Nanobody substitutions against a TusE/DsrC/DsvC family sulfur relay protein

The target is a TusE/DsrC/DsvC family sulfur relay protein from Pseudomonadota.

Target sequence: MVDTLKGTVRVGDRLVEVDSEGYLRHLSDWSEDFARALAEREGLELTDAHWELIHFLRAYWAEHGVQPQVRVMIRHFTARWGAQRGSNHHLHEMFPRGGPQKQGNRLAGLLRTKGEH

Starting nanobody, numbered sequentially along the chain: QWQLVESGGGLVQAGGSLRLSCTASGFTISNKILGWYRQTAGNEREWVAFISKGGITRYADSVEGRFTISRDNAKNTVYLQMNSLKPEDTAVYYCAAYLYDRSSGIFDEYWGQGTPVTVSS

A model of the two together, with the target as the first chain:
């Protein structure tokens, strides 16, 4: 695979614009192939659990216009996967480059926003 | 055949106020998340505020407490009330609208052309 240009991520035969930290510049440019390309660049293998969290983040943002707080993710995924797999520790292990809020947000193709507690 | 048209920009003294408006035509805003961004020359476009379909608001740290986003679905318009303006608020301000398709997981994205705001000291 050829080098990814600064400010872009290669998705098939197109270059998708990202900001200086890797966040997608336009929400409409997101695809699952974008998420795969970015994950490969960040050294992360996407499992079914990763995809569940990515789509949760996208749906949550679509409804609320913000990324969920970690406690919201823990409650949701504890209910779906059990306490161990829904734990803060396990969610951060899944996303080692900034946790589910940062790495998950980049992979979900959501725009950078300032989080609040 | 759609448009987002910003208005209300201009020149204002530091400490003053401006109210930006962004009116949609060719689609309705009621099913969309709305936002404001701003951009200075040579820099990336910066997020300022979002308002959800249900009216929940979020702000960048740099503007929280000074700016208020609101929506009037009946007038198909989103507003940004900017108070206590500072020279560093000088930028071109853009409104944006986002429509999420749950079945595809894709956002449709709509942008205005921008309205310049200059805050002089």

All structures here, and all judgments of whether a substitution strengthens, weakens or preserves binding, are computed rather than measured.

Assuming the binder acquires I106→Y, the complex is predicted to be more stable than with the starting design. In CDR3, the isoleucine only grazes target W30 and R58, whereas the tyrosine lies against target W30 and S31. The larger ring probably covers surface that isoleucine can hardly reach. Elsewhere, binder Y100 gains a contact with target R58, and the binder's own R58 leaves target V66. This variant becomes the template, the design on which further substitutions are made.

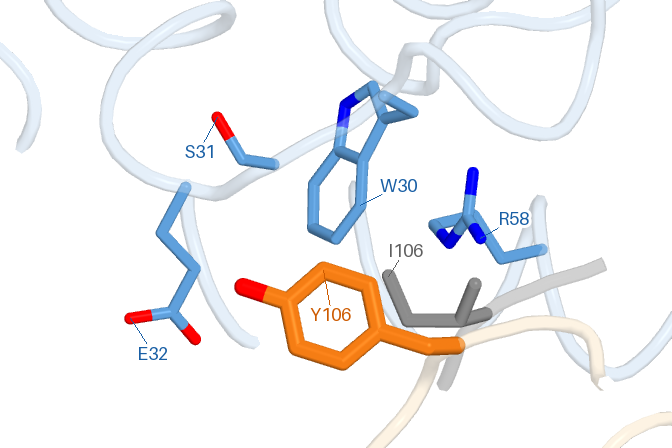
I106→Y, with the old side chain in gray, the new one in orange, and target W30, S31, E32 and R58 in blue. Only one of the repeated predictions is pictured each time, with dashes for its possible hydrogen bonds; some don't hold up in repeat predictions, and the text doesn't count them.

Against the target, the F107→Y variant is predicted to perform worse than the template. This CDR3 phenylalanine rests on W61 and A62 in a target helix. The variant cannot be placed reliably, so there are no new contacts to interpret. One possibility is that the added hydroxyl is costly to bury in a largely nonpolar spot.

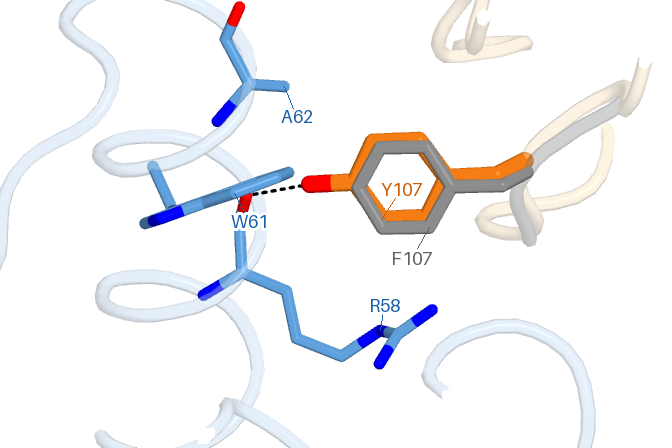
F107→Y beside target R58, W61 and A62.

Computed binding by the R58→F variant trails that of the template. Binder R58, in CDR2, has no consistent partner on the target in this template, and the phenylalanine variant yields no trustworthy arrangement of the complex. The contacts therefore leave the loss unexplained, and the arginine stays.

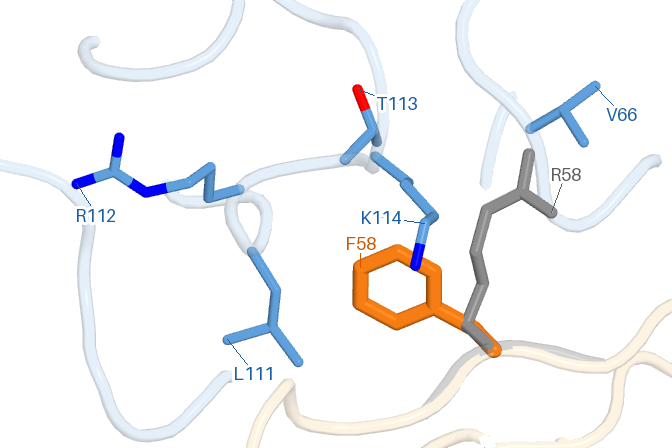
Binder R58→F, overlaid on the template's pose, with target V66, L111, R112, T113 and K114.

With E109→V, the binder is expected to hold the target less avidly. The CDR3 glutamate sits against target S28 and hydrogen-bonds to it, while valine only brushes that serine. A short nonpolar side chain cannot supply the hydrogen bond, which likely accounts for the drop. Binder R58 picks up a hydrogen bond to the backbone of target G65, apparently without making up the difference.

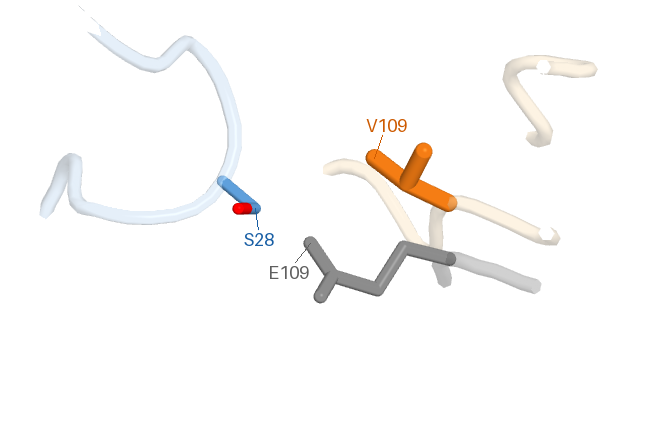
E109→V next to target S28.

Let's talk about K32→G. It helps predicted binding, although neither lysine nor glycine at this CDR1 position keeps a steady contact with the target. Instead, the binder shifts its seating. Binder I33, W47 and R58 gain contacts with target G65, K114 and V66, respectively, while binder W47, I56 and Y100 lose theirs with target L111, V66 and R58. Glycine's backbone freedom may let the loop settle more comfortably, but this exchange of contacts does not establish the cause. The template now carries K32→G/I106→Y.

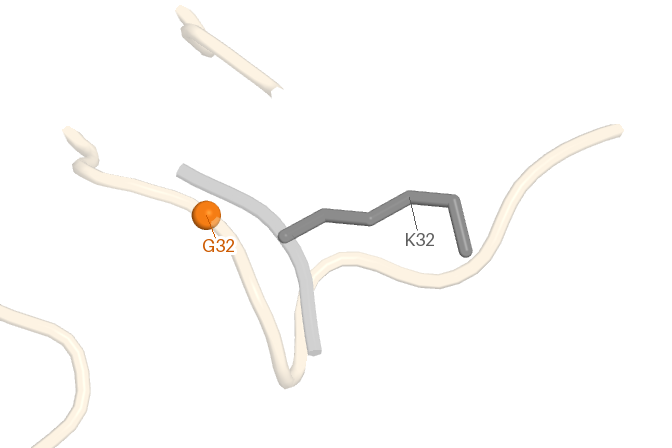
K32→G, with no target residue near enough to be drawn.

F50→M in the binder likely makes it poorer than the template, according to the prediction. The CDR2 phenylalanine spans target W61, L111 and T113, and methionine keeps only W61. Binder W111 also loses touch with target H26. Methionine is hydrophobic too, so the problem may be shape: a slim, flexible chain replaces a broad, flat group.

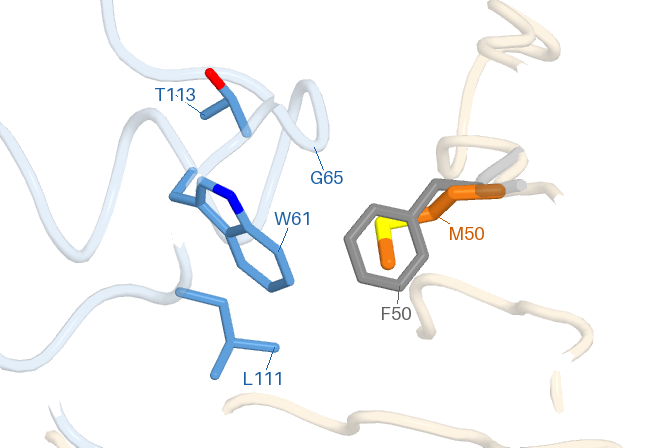
F50→M among target W61, G65, L111 and T113.

If the binder takes on Y100→W, the modelled complex is about as stable as before. Tyrosine at this CDR3 position leans on target A62, and tryptophan keeps that contact while also reaching target R58. The extra contact brings no clear benefit, suggesting that the smaller ring already does what is useful here. The template keeps Y100.

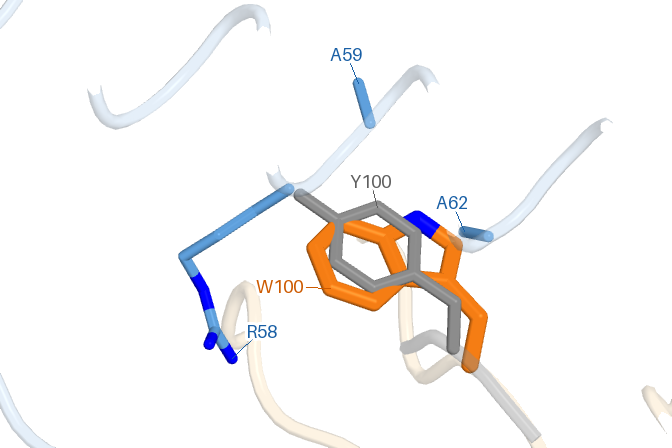
Y100→W alongside target R58, A59 and A62.

The I33→S variant performs worse against the target than the template in the calculations. In CDR1, isoleucine nestles against target W61, A62 and G65, and serine trades that packing for a hydrogen bond to the backbone of A62. The polar contact is probably a poor return for the nonpolar surface given up. Other changes may contribute: binder F50 meets target G65 and binder R58 forms a salt bridge with target E116, while the bridges from binder K53 to target E63 and from binder E64 to target K114 disappear.

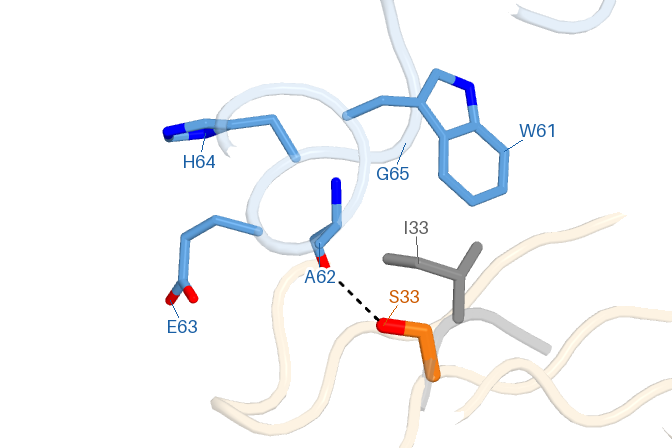
I33→S with the target stretch from W61 to G65.

Predicted binding by the K53→M variant falls short of the template's. This CDR2 lysine forms a salt bridge with target E63, whereas methionine makes only glancing contact with target A62 and E63. Since methionine keeps much of lysine's length but has no charge, the missing ion pair is the natural explanation.

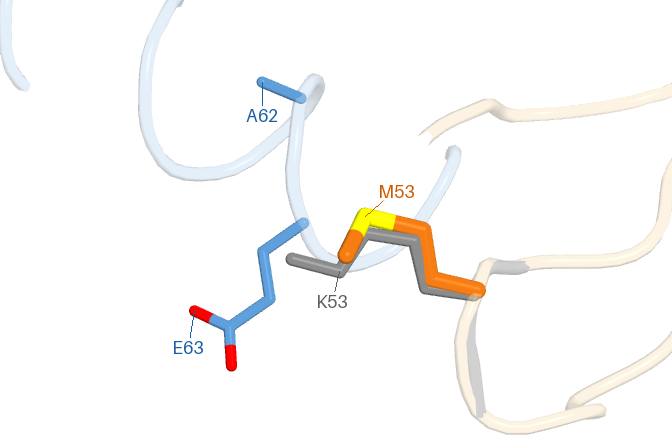
K53→M near target A62 and E63.

With Y98→L, the binder is predicted to bind far less avidly. The CDR3 tyrosine contacts target L27, W61 and L111, hydrophobic residues from three separate parts of the chain. No dependable placement emerges for the leucine variant, so its contacts are unknown. A plausible reading is that leucine lacks the reach and flat face needed to span this patch.

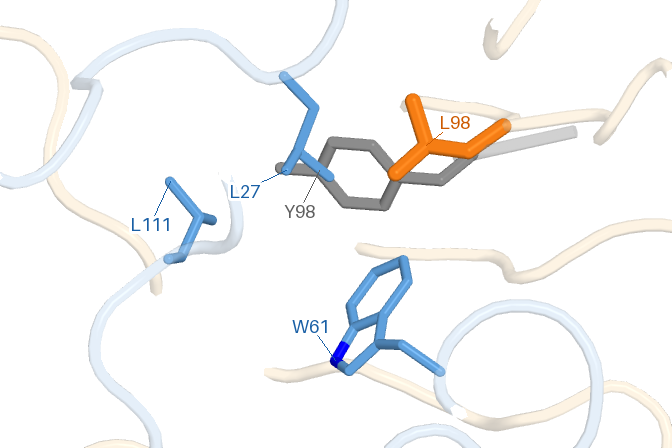
Y98→L with target L27, W61 and L111.

Consider F107→Y again, now on the template that includes G32. It hurts predicted binding here too. The tyrosine preserves the phenylalanine's packing against target L27, R58, W61 and A62, and even adds hydrogen bonds to the backbone of target R58 and A62, while binder W111 loses target H26. Those bonds may not repay the cost of stripping water from the hydroxyl and making room for it.

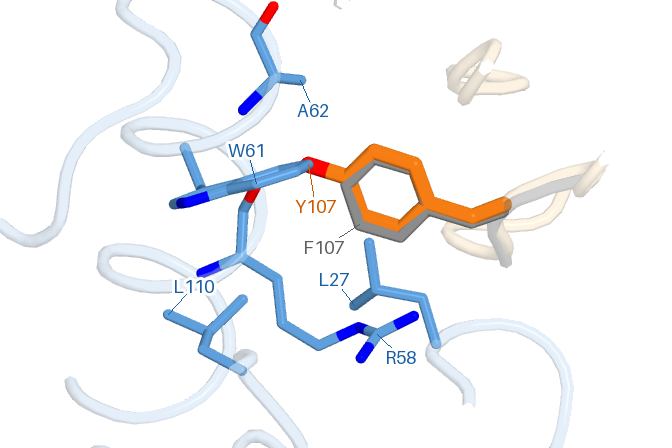
F107→Y amid target L27, R58, W61, A62 and L110.

I33→V gives what is likely a better binder than the template, by the computed comparison. Valine retains the contacts with target W61 and G65 and gives up the one with A62. Fewer contacts do not by themselves explain a gain. Taken together with serine, though, the result suggests that this spot suits a nonpolar, branched side chain and accommodates the smaller one more easily. The template becomes K32→G/I33→V/I106→Y.

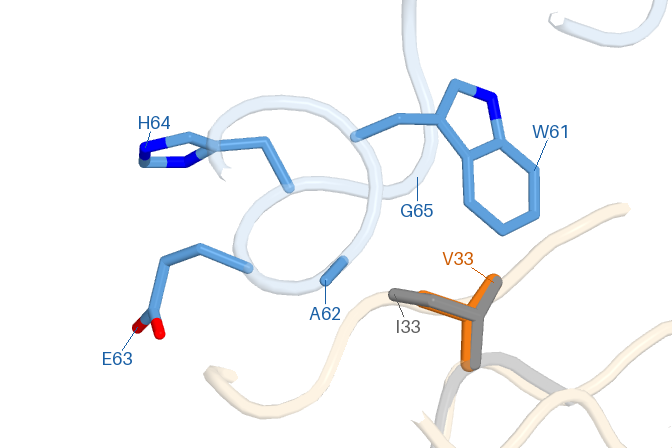
I33→V beside target W61, A62, E63, H64 and G65.

Assuming the binder acquires S52→Q, the complex is expected to be far less stable. Both side chains at this CDR2 position touch target H64, so the local contacts say little. Farther away, binder framework residues D61 and E64 both lose their salt bridges to target K114. The longer glutamine may crowd its site and nudge the binder enough to separate those charges.

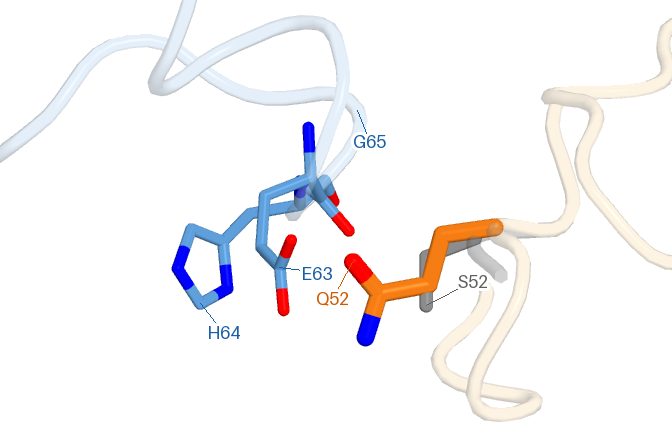
S52→Q next to target E63, H64 and G65.

Against the target, the Y59→L variant is computed to perform on par with the template. The CDR2 tyrosine just skims target K114, and leucine has no lasting contact. Binder E64 loses its salt bridge to target K114, which suggests that this particular bridge is dispensable. With no gain to carry forward, Y59 stays.

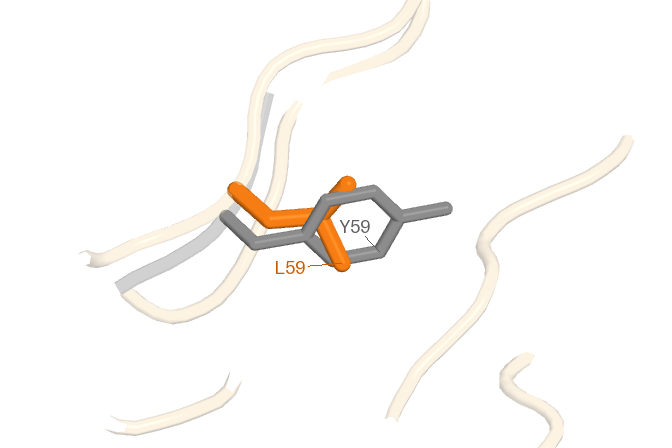
Y59→L, with no target residue within drawing distance.

Modelled binding by the F50→R variant resembles that of the template. Phenylalanine here contacts target W61 and T113, while arginine contacts target W61 and G65. Arginine's flat guanidinium group can pack against aromatic rings, which may be why it stands in for phenylalanine where methionine does not. The template retains F50.

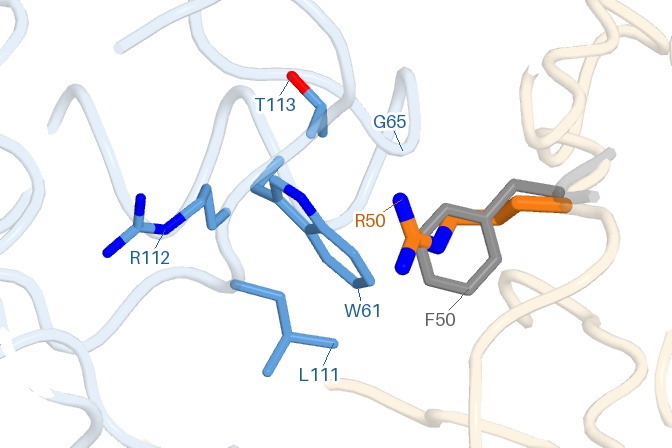
F50→R among target W61, G65, L111, R112 and T113.

With F107→I, the prediction is for much weaker binding. Isoleucine still meets target R58 and W61 but loses the phenylalanine's contacts with target L27 and A62, and binder W47 comes away from target T113. The smaller, branched side chain seems unable to fill the space the ring occupies, so F107 stays.

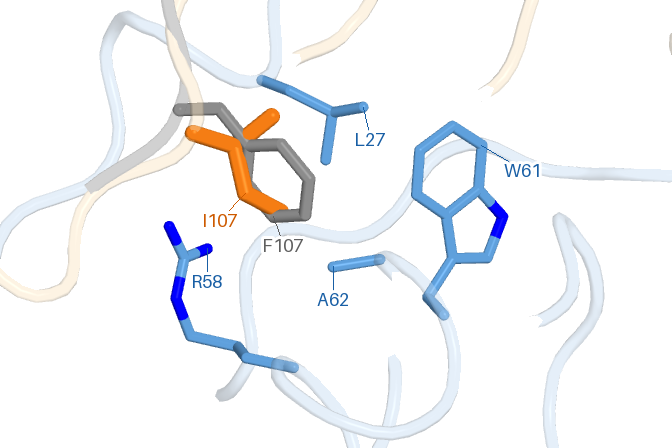
F107→I with target L27, R58, W61 and A62.

The best design in the series is K32→G/I33→V/I106→Y. It is predicted to bind far better than the starting nanobody, with moderate confidence in the modelled interface.

Final sequence: QWQLVESGGGLVQAGGSLRLSCTASGFTISNGVLGWYRQTAGNEREWVAFISKGGITRYADSVEGRFTISRDNAKNTVYLQMNSLKPEDTAVYYCAAYLYDRSSGYFDEYWGQGTPVTVSS

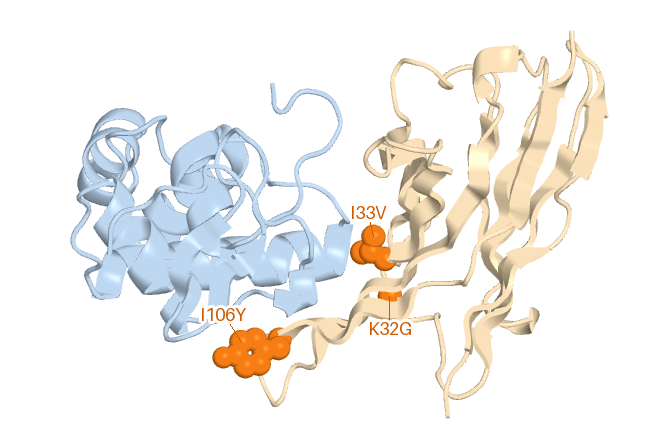
The whole final complex, with the target in pale blue, the binder in pale orange, and side chains that differ from the start as orange spheres.

For this target, the predictions favor a largely nonpolar cluster around target W61, formed by binder positions 33, 50, 98 and 107. Y98 and F107 appear central, since an aliphatic replacement at either brings a large predicted loss, and 107 also does better without a hydroxyl. Position 33 prefers valine to isoleucine, and isoleucine to serine. Position 50 accepts phenylalanine or arginine, both of which end in a flat group, and does less well with methionine.

Around that cluster, the predictions favor binder Y106 against target W30 and S31, a positive charge at binder 53 facing target E63, and binder E109 hydrogen-bonding to the target stretch from H26 to S28. They also favor the small serine at binder 52 beside target H64, and glycine at binder 32 despite its lack of direct contact. In the final model, the framework adds salt bridges from binder E44 to target R25 and from binder D61 and E64 to target K114.

There is some latitude at binder positions 59 and 100, which tolerate leucine and tryptophan respectively. The predictions argue against removing the rings at 98 or 107, lengthening the side chain at 52, or replacing the binder's charged K53, R58 or E109 with nonpolar residues.